The starting design is a 93-residue helical minibinder against UPF0235 protein AB198_00365, from the Patescibacteria group.

Target sequence: MRIVVKVKPSSKKEGVERLTQSTLDLGLSKEMDVYKVLVKEPPVDGKVNRAVVKALSEYFEVSPSLITLIKGETSKNKVFEILK

Starting binder: SDESDAAYRAAFERLRRRGIAAMVEIFEEAGVPRGREIAERFFAVLRDIQEERGGRGPPDEDDYVIAYLHVQDEFDVPEEVLQEAVRAVKRLQ

Co-folded model of the target and the binder:
């Protein structure tokens, strides 16, 4: 499954929240759920990306190796693929 | 190849030129201020994503979603207006 992640780095809190009020009516061929992910790590040297993968792994209860960053390496808005 | 990369960049620039015009028209009709700046920012994000993956291929749906969210975060644009503008760009592809 493919998801969108809005990252809040350097946060005092950690967490994952599904954003059900975000409407993505962009004419997409498939639906993508949007998640807000708060991480304590600063946005440097891939630290955020690794922290997001860990948080998603815990939230979805899947191995980190099944979670792949598809796009948005340097953006706070990212697309991940999760194999279940 | 260098020639394939040049072709992809040329195709992206054609999409950008037409896409900016389409977005600006929609923003102007809706009374959204700074419409050209918003449209240019949308395509700047698309270009950055494309360059991140080596500048290969046209924008896909994931690219449009990321660029949409970036502009939504940065500018105060009514959600339905921005979504209409992005749909108009997608239809040009």
């Amino acid at each position: 499954m493919r998801i969108v992640v809005k990252v809040k780095p350097s946060s005092k809190k950690e967490g994952v929240e599904r954003l059900t009020q975000s409407t993505l009516d962009l004419g997409l061929s498939k639906e993508m759920d949007v998640y807000k992910v708060l991480v304590k790590e600063p946005p440097v040297d891939g630290k955020v990306n690794r922290a997001v993968v860990k948080a998603l792994s815990e939230y979805f209860e899947v191995s980190p190796s099944l979670i792949t960053l598809i796009k948005g390496e340097t953006s706070k808005n990212k697309v991940f693929e999760i194999l279940k | 190849s260098d020639e394939s990369d040049a072709a992809y960049r040329a195709a992206f620039e054609r999409l950008r030129r037409r896409g900016i015009a389409a977005m600006v028209e929609i923003f102007e009709e809706a009374g959204v201020p700074r419409g050209r700046e918003i449209a240019e920012r949308f395509f700047a994000v698309l270009r950055d994503i494309q360059e991140e993956r080596g500048g290969r291929g046209p924008p896909d749906e994931d690219d449009y979603v990321i660029a949409y969210l970036h502009v939504q975060d940065e500018f105060d644009v009514p959600e339905e207006v921005l979504q209409e503008a992005v749909r108009a760009v997608k239809r040009l592809q």

The binder's third helix lies across the target's strands, placing acidic side chains near target R2, K6 and K71. Its third and fourth helices meet the target loop from L24 to S29, while its second reaches target E73 and T74. All structures and changes in binding described here are predictions, not measurements.

## Variant 1: D73I

Binder D73, in helix 3, forms a salt bridge with target K6 and a hydrogen bond with N77. D73I renders the binder less potent in the prediction. No reliable pose emerges, but isoleucine can make neither interaction, and losing the charge pair is a plausible cause.

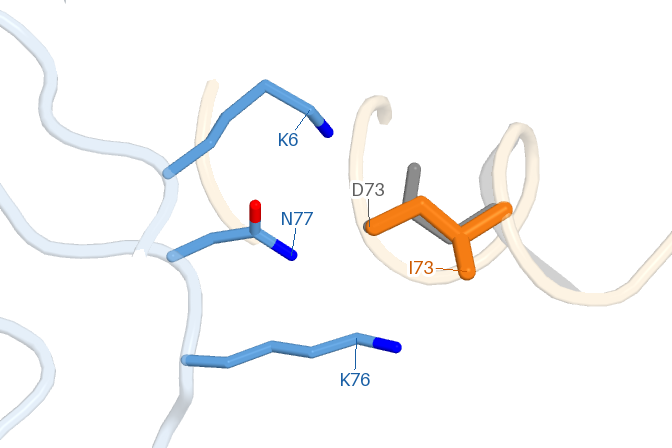
D73I is laid onto the earlier pose near target K6, K76 and N77, with the old side chain gray, the new one orange and target residues blue. Each close-up shows one of several predicted models, with close polar atoms joined by dashes; the text counts only contacts that most of the models share.

## Variant 2: Q83I

Binder Q83, in helix 4, hydrogen-bonds to the backbone of target T23 and D25 and rests against D25 and L26. The computed verdict on Q83I is inconsequential. Isoleucine keeps the packing without the hydrogen bonds, suggesting that they add little.

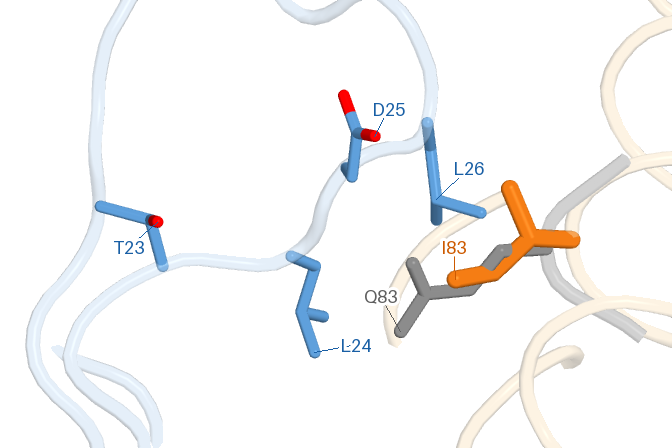
Q83I is shown beside target T23, L24, D25 and L26.

## Variant 3: D62N

Binder D62, in helix 3, lies against target R2, K71 and V79, forming a salt bridge with R2. Under D62N, interaction is expected to be disfavoured. Asparagine touches only K71, and binder K90 loses its hydrogen bond to target G27. Since size hardly changes, the missing charge probably matters.

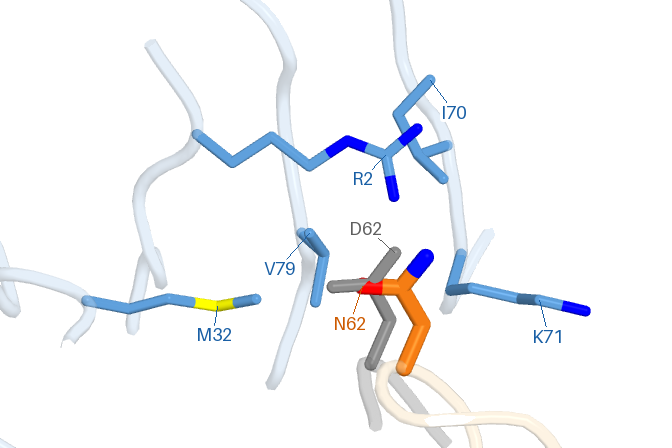
D62N is shown with target R2, M32, K71 and V79.

## Variant 4: E52Q

Binder E52, in helix 2, hydrogen-bonds to the backbone of target E73 and T74. The predicted binding call for E52Q is no change. Glutamine makes no lasting contact, so these bonds appear dispensable.

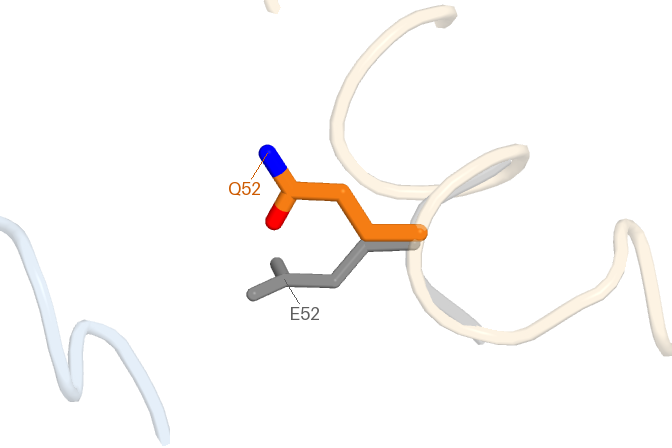
E52Q is shown with the old binder laid onto the new pose and no target residue close enough to draw.

## Variant 5: D62E

D62E lengthens the binder acid that pairs with target R2 and touches K71 and V79. This replacement renders the binder far more potent in the model, and the variant becomes the incumbent, the design on which further replacements are made.

Glutamate bridges both target R2 and K71 and packs against M32, K71 and V79, although binder D73 loses its bond to target N77. The extra methylene probably lets one carboxylate reach both positive groups. Together with D62N, this suggests that both charge and reach count.

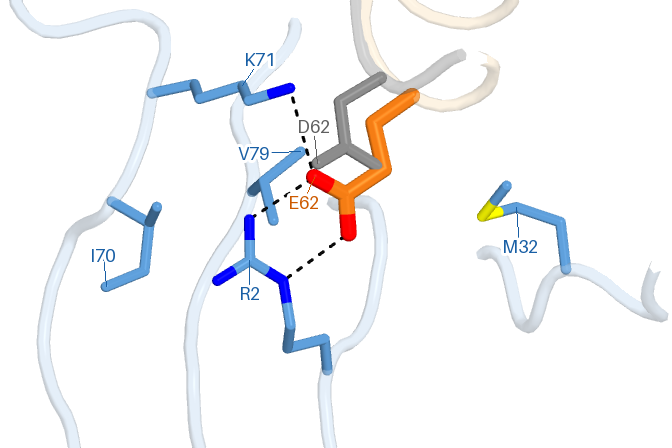
D62E is shown among target R2, M32, K71 and V79.

## Variant 6: E52S, D60Y and Y68I

In the incumbent, E52 bonds to the backbone of target G72 and E73, loop residue D60 pairs with target K71, and Y68 lies against target L24 and L26. The computed verdict on these replacements is strongly detrimental. No dependable pose results. Losing a charge pair and an aromatic surface could both hurt, but their effects cannot be separated.

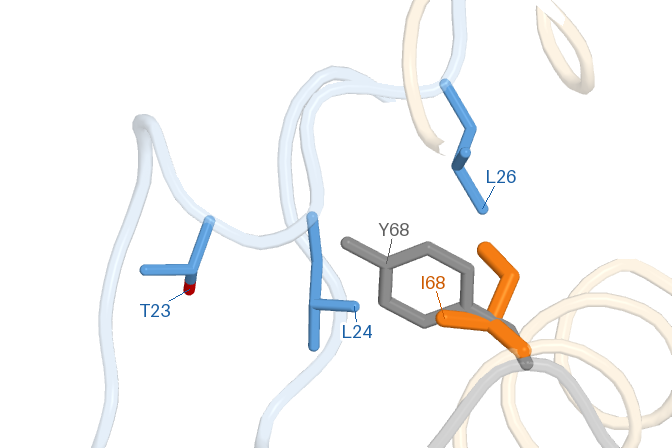
Y68I is shown near target T23, L24 and L26.

## Variant 7: R53Y, E61D and D73T

Binder R53 sits near the like-charged target K71, binder E61 touches target L28 and hydrogen-bonds to S29, and binder D73 pairs with target K6. Under this variant, interaction is expected to be strongly disfavoured.

Y53 packs against target K71 and G72, bonding to the G72 backbone, and D61 retains the S29 bonds. However, T73 only grazes K6, and binder E62 loses its bridge to K71. The lost salt bridges may outweigh the new contacts.

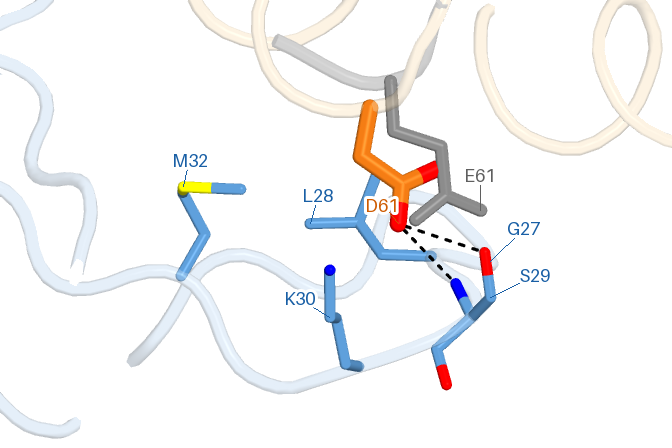
E61D is shown beside target L28, S29 and K30.

## Variant 8: K90M

Binder K90, in helix 4, touches target G27 and hydrogen-bonds to its backbone. The predicted call for K90M is no change. Methionine merely brushes target L26 and L28, suggesting that the lysine's bond is worth little, perhaps because water competes for it.

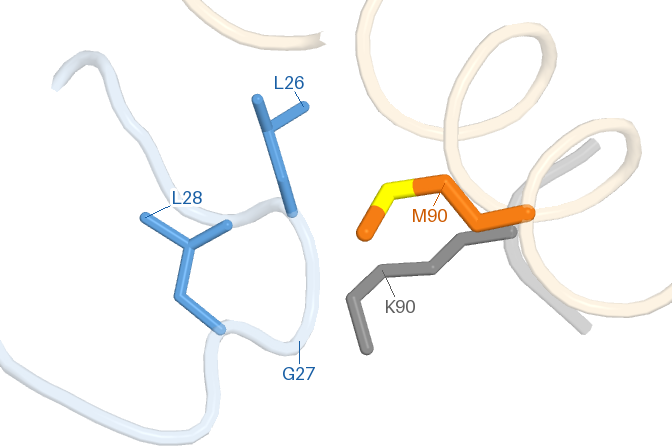
K90M is shown with target L26, G27 and L28.

## Variant 9: E61M

Binder E61, early in helix 3, packs against target L28 and S29 and bonds to both the backbone and side chain of S29. E61M renders the binder far less potent in the prediction. Methionine retains only the L28 contact, and binder V65, Q83 and K90 also lose contacts along this stretch of the target. The carboxylate probably anchors the loop in a way a nonpolar side chain cannot.

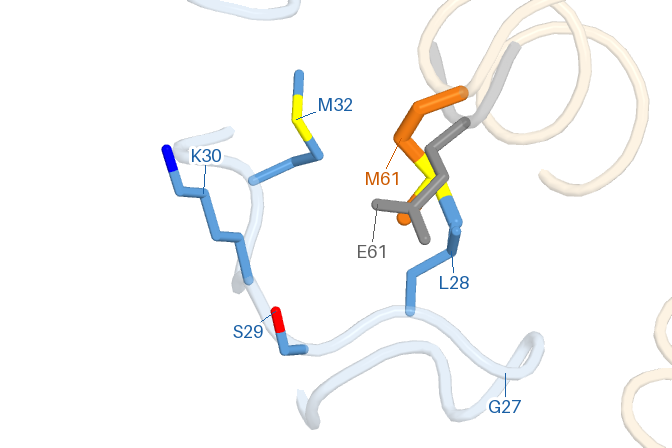
E61M is shown against the target loop around L28 and S29.

## Variant 10: D60S, E61R and D63Y

Binder D60 and D63 both pair with target K71, while binder E61 holds target S29. The computed verdict on replacing all three is strongly detrimental.

S60 makes no stable contact, R61 trades its S29 bonds for the backbone of target K30 and E31, and Y63 rests on target K71 and V79. Even the unchanged binder E62 loses its salt bridges. Removing acids and adding a base likely spoils the match to this positive surface.

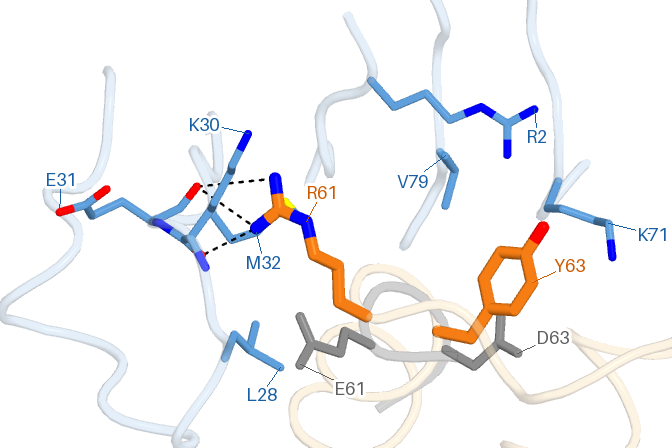
E61R and D63Y are shown with target R2, L28, K30, E31, K71 and V79.

## Variant 11: E61D

E61D, now alone, shortens the binder acid that bonds to target S29. Interaction is expected to be essentially unaffected. Aspartate preserves those hydrogen bonds and the contact with target L28, so the carboxylate seems to matter more than its reach. The loss in variant 7 therefore probably involves the other replacements.

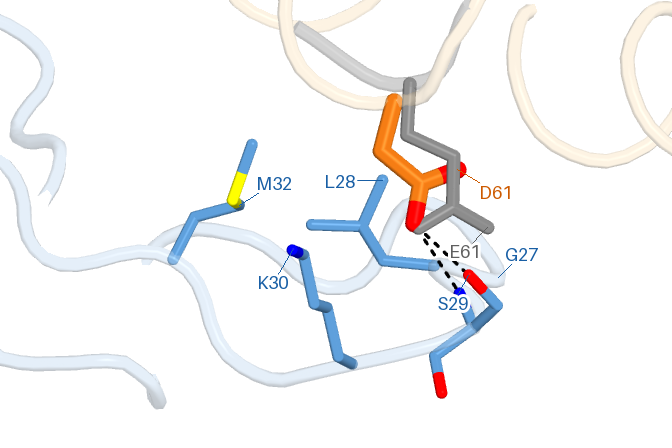
E61D is shown near target G27, L28, S29, K30 and M32.

## Variant 12: I66H

Binder I66, in helix 3, packs against target strand residues K71, N77 and V79. The predicted call for I66H is a large loss. Histidine bonds to target S75 and the N77 backbone but leaves K71 and V79. New hydrogen bonds apparently cannot repay the loss of well-fitted nonpolar packing here.

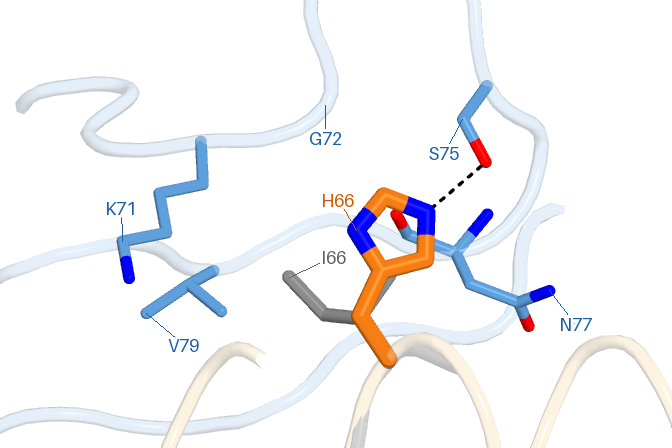
I66H is shown among target K71, S75, N77 and V79.

## Variant 13: I49L, E52L and E62K

Binder I49 grazes target K71, binder E52 bonds to the target's G72 and E73 backbone, and binder E62 bridges target R2 and K71. These replacements render the binder far less potent in the model. There is no trustworthy pose to inspect. Lysine facing two positive residues is the likeliest problem, though it is not tested alone.

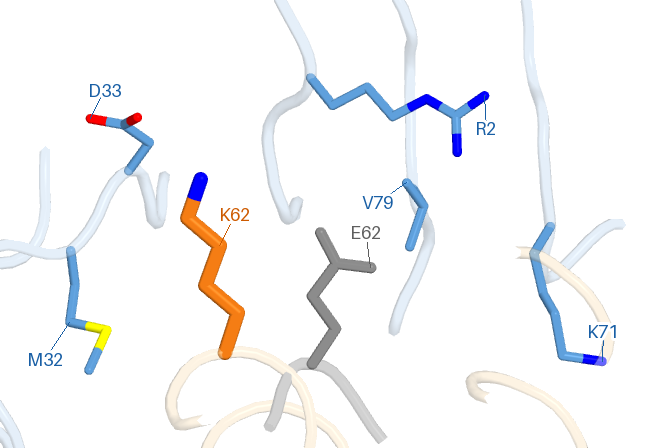
E62K is shown with target R2, M32, K71 and V79.

## Variant 14: R9E, E61D and V86I

Binder R9, in helix 1, has no regular target contact, whereas E61 holds target S29 and V86, in helix 4, touches target L26. The computed verdict is detrimental.

E9 remains unengaged, D61 keeps the S29 bonds and I86 still meets L26. Binder R87 and K90 lose touch with target G27, but a similar loss is tolerated with K90M. The contacts do not explain this result.

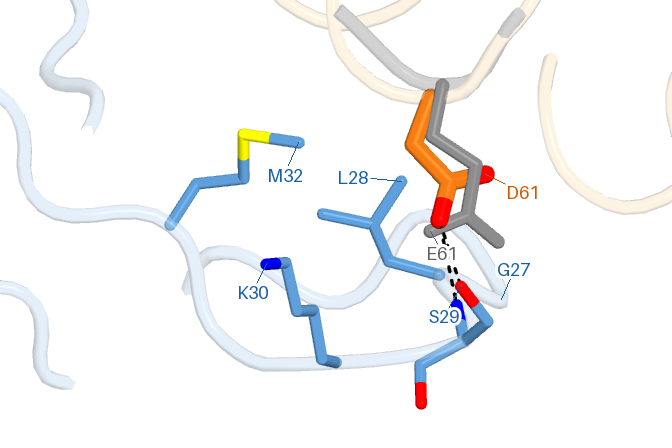
E61D is shown alongside target G27, L28 and S29.

## Variant 15: Y68F

Binder Y68, in helix 3, lies against target L24 and L26. Under Y68F, interaction is expected to be about unaffected. Phenylalanine touches the same leucines, suggesting that the ring does the work and the hydroxyl is optional.

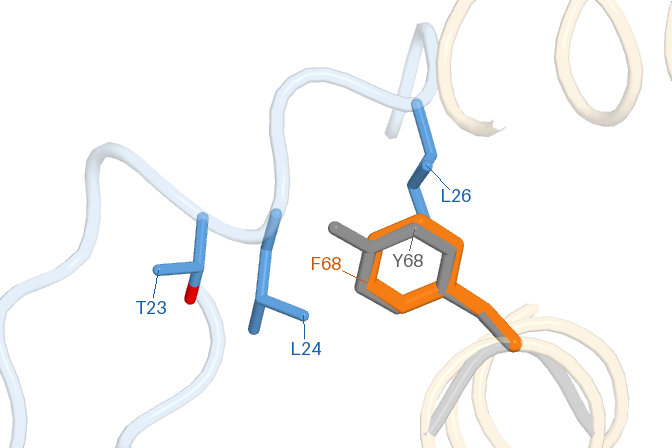
Y68F is shown beside target T23, L24 and L26.

## Variant 16: I49L, V71L and K90M

Binder I49, in helix 2, brushes target K71; binder V71, in helix 3, has no steady target partner; and binder K90 bonds to target G27. The predicted call is a gain, and all three replacements join E62 in the new incumbent.

L49 and M90 touch the target only lightly, and L71 still has no partner there. Binder H70, however, gains a hydrogen bond to target S75 and packing against N77. Since K90M alone is neutral, the leucines may adjust how the helices sit, but no single replacement can be credited.

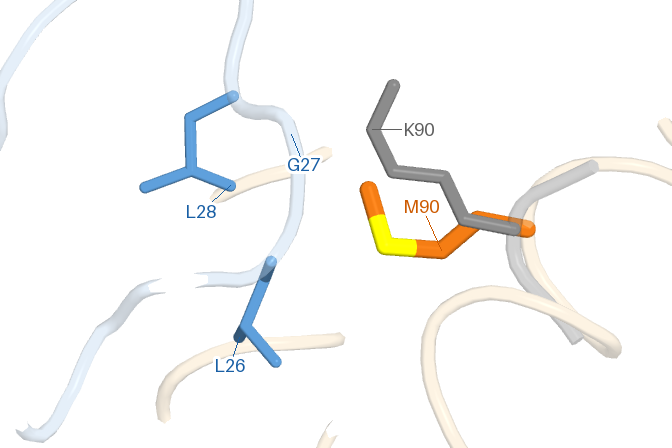
K90M is shown near target L26, G27 and L28.

## Variant 17: H70T

Binder H70, in helix 3, hydrogen-bonds to target S75 and N77 and packs against N77. H70T renders the binder more potent in the prediction and is kept. Threonine retains a bond to N77, and binder D73 regains its own. The smaller side chain may let both engage that asparagine.

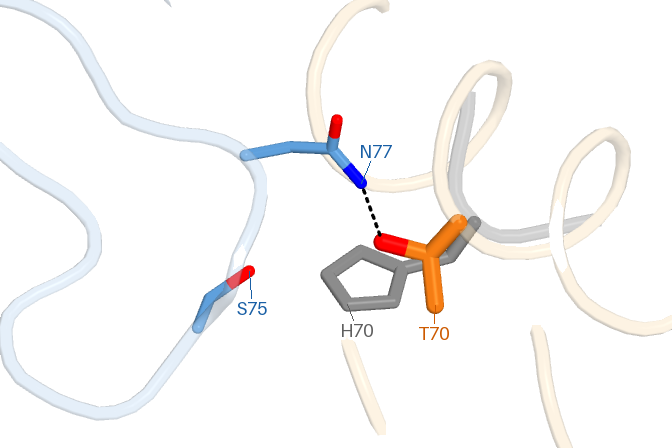
H70T is shown with target S75 and N77.

## The resulting design

The best design overall carries I49L, D62E, H70T, V71L and K90M. It is predicted to bind far better than the start, with a confidently modelled interface.

Final binder: SDESDAAYRAAFERLRRRGIAAMVEIFEEAGVPRGREIAERFFAVLRDLQEERGGRGPPDEEDYVIAYLTLQDEFDVPEEVLQEAVRAVMRLQ

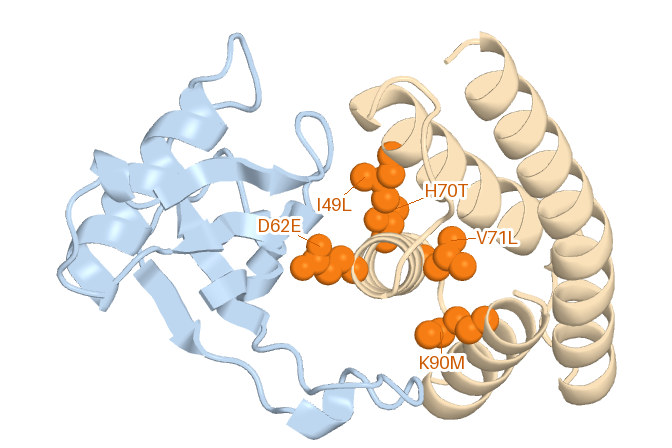
The final complex is shown with the target pale blue, the binder pale orange and side chains that differ from the start as orange spheres.

## What this target wants

The predictions favour an acidic third helix across the target's strands. The clearest preference is glutamate at binder position 62, long enough to bridge target R2 and K71. Binder position 61 accepts either acid for bonding to target S29, and binder D73 suits target K6. Binder D60 and D63 also pair with K71, though they are replaced only in combinations.

Among these acids, the models favour isoleucine at binder position 66 against target V79, and small, polar threonine at 70 beside target N77. Tyrosine or phenylalanine serves at binder position 68 against target L24 and L26. Binder L49, L71 and M90 are supported as a group, while the hydrogen bonds from positions 52, 83 and 90 seem individually expendable.

The predictions argue against neutralising or reversing the acids around position 62, putting nonpolar residues at 61 or 73, and trading the packing at 66 for polar contacts.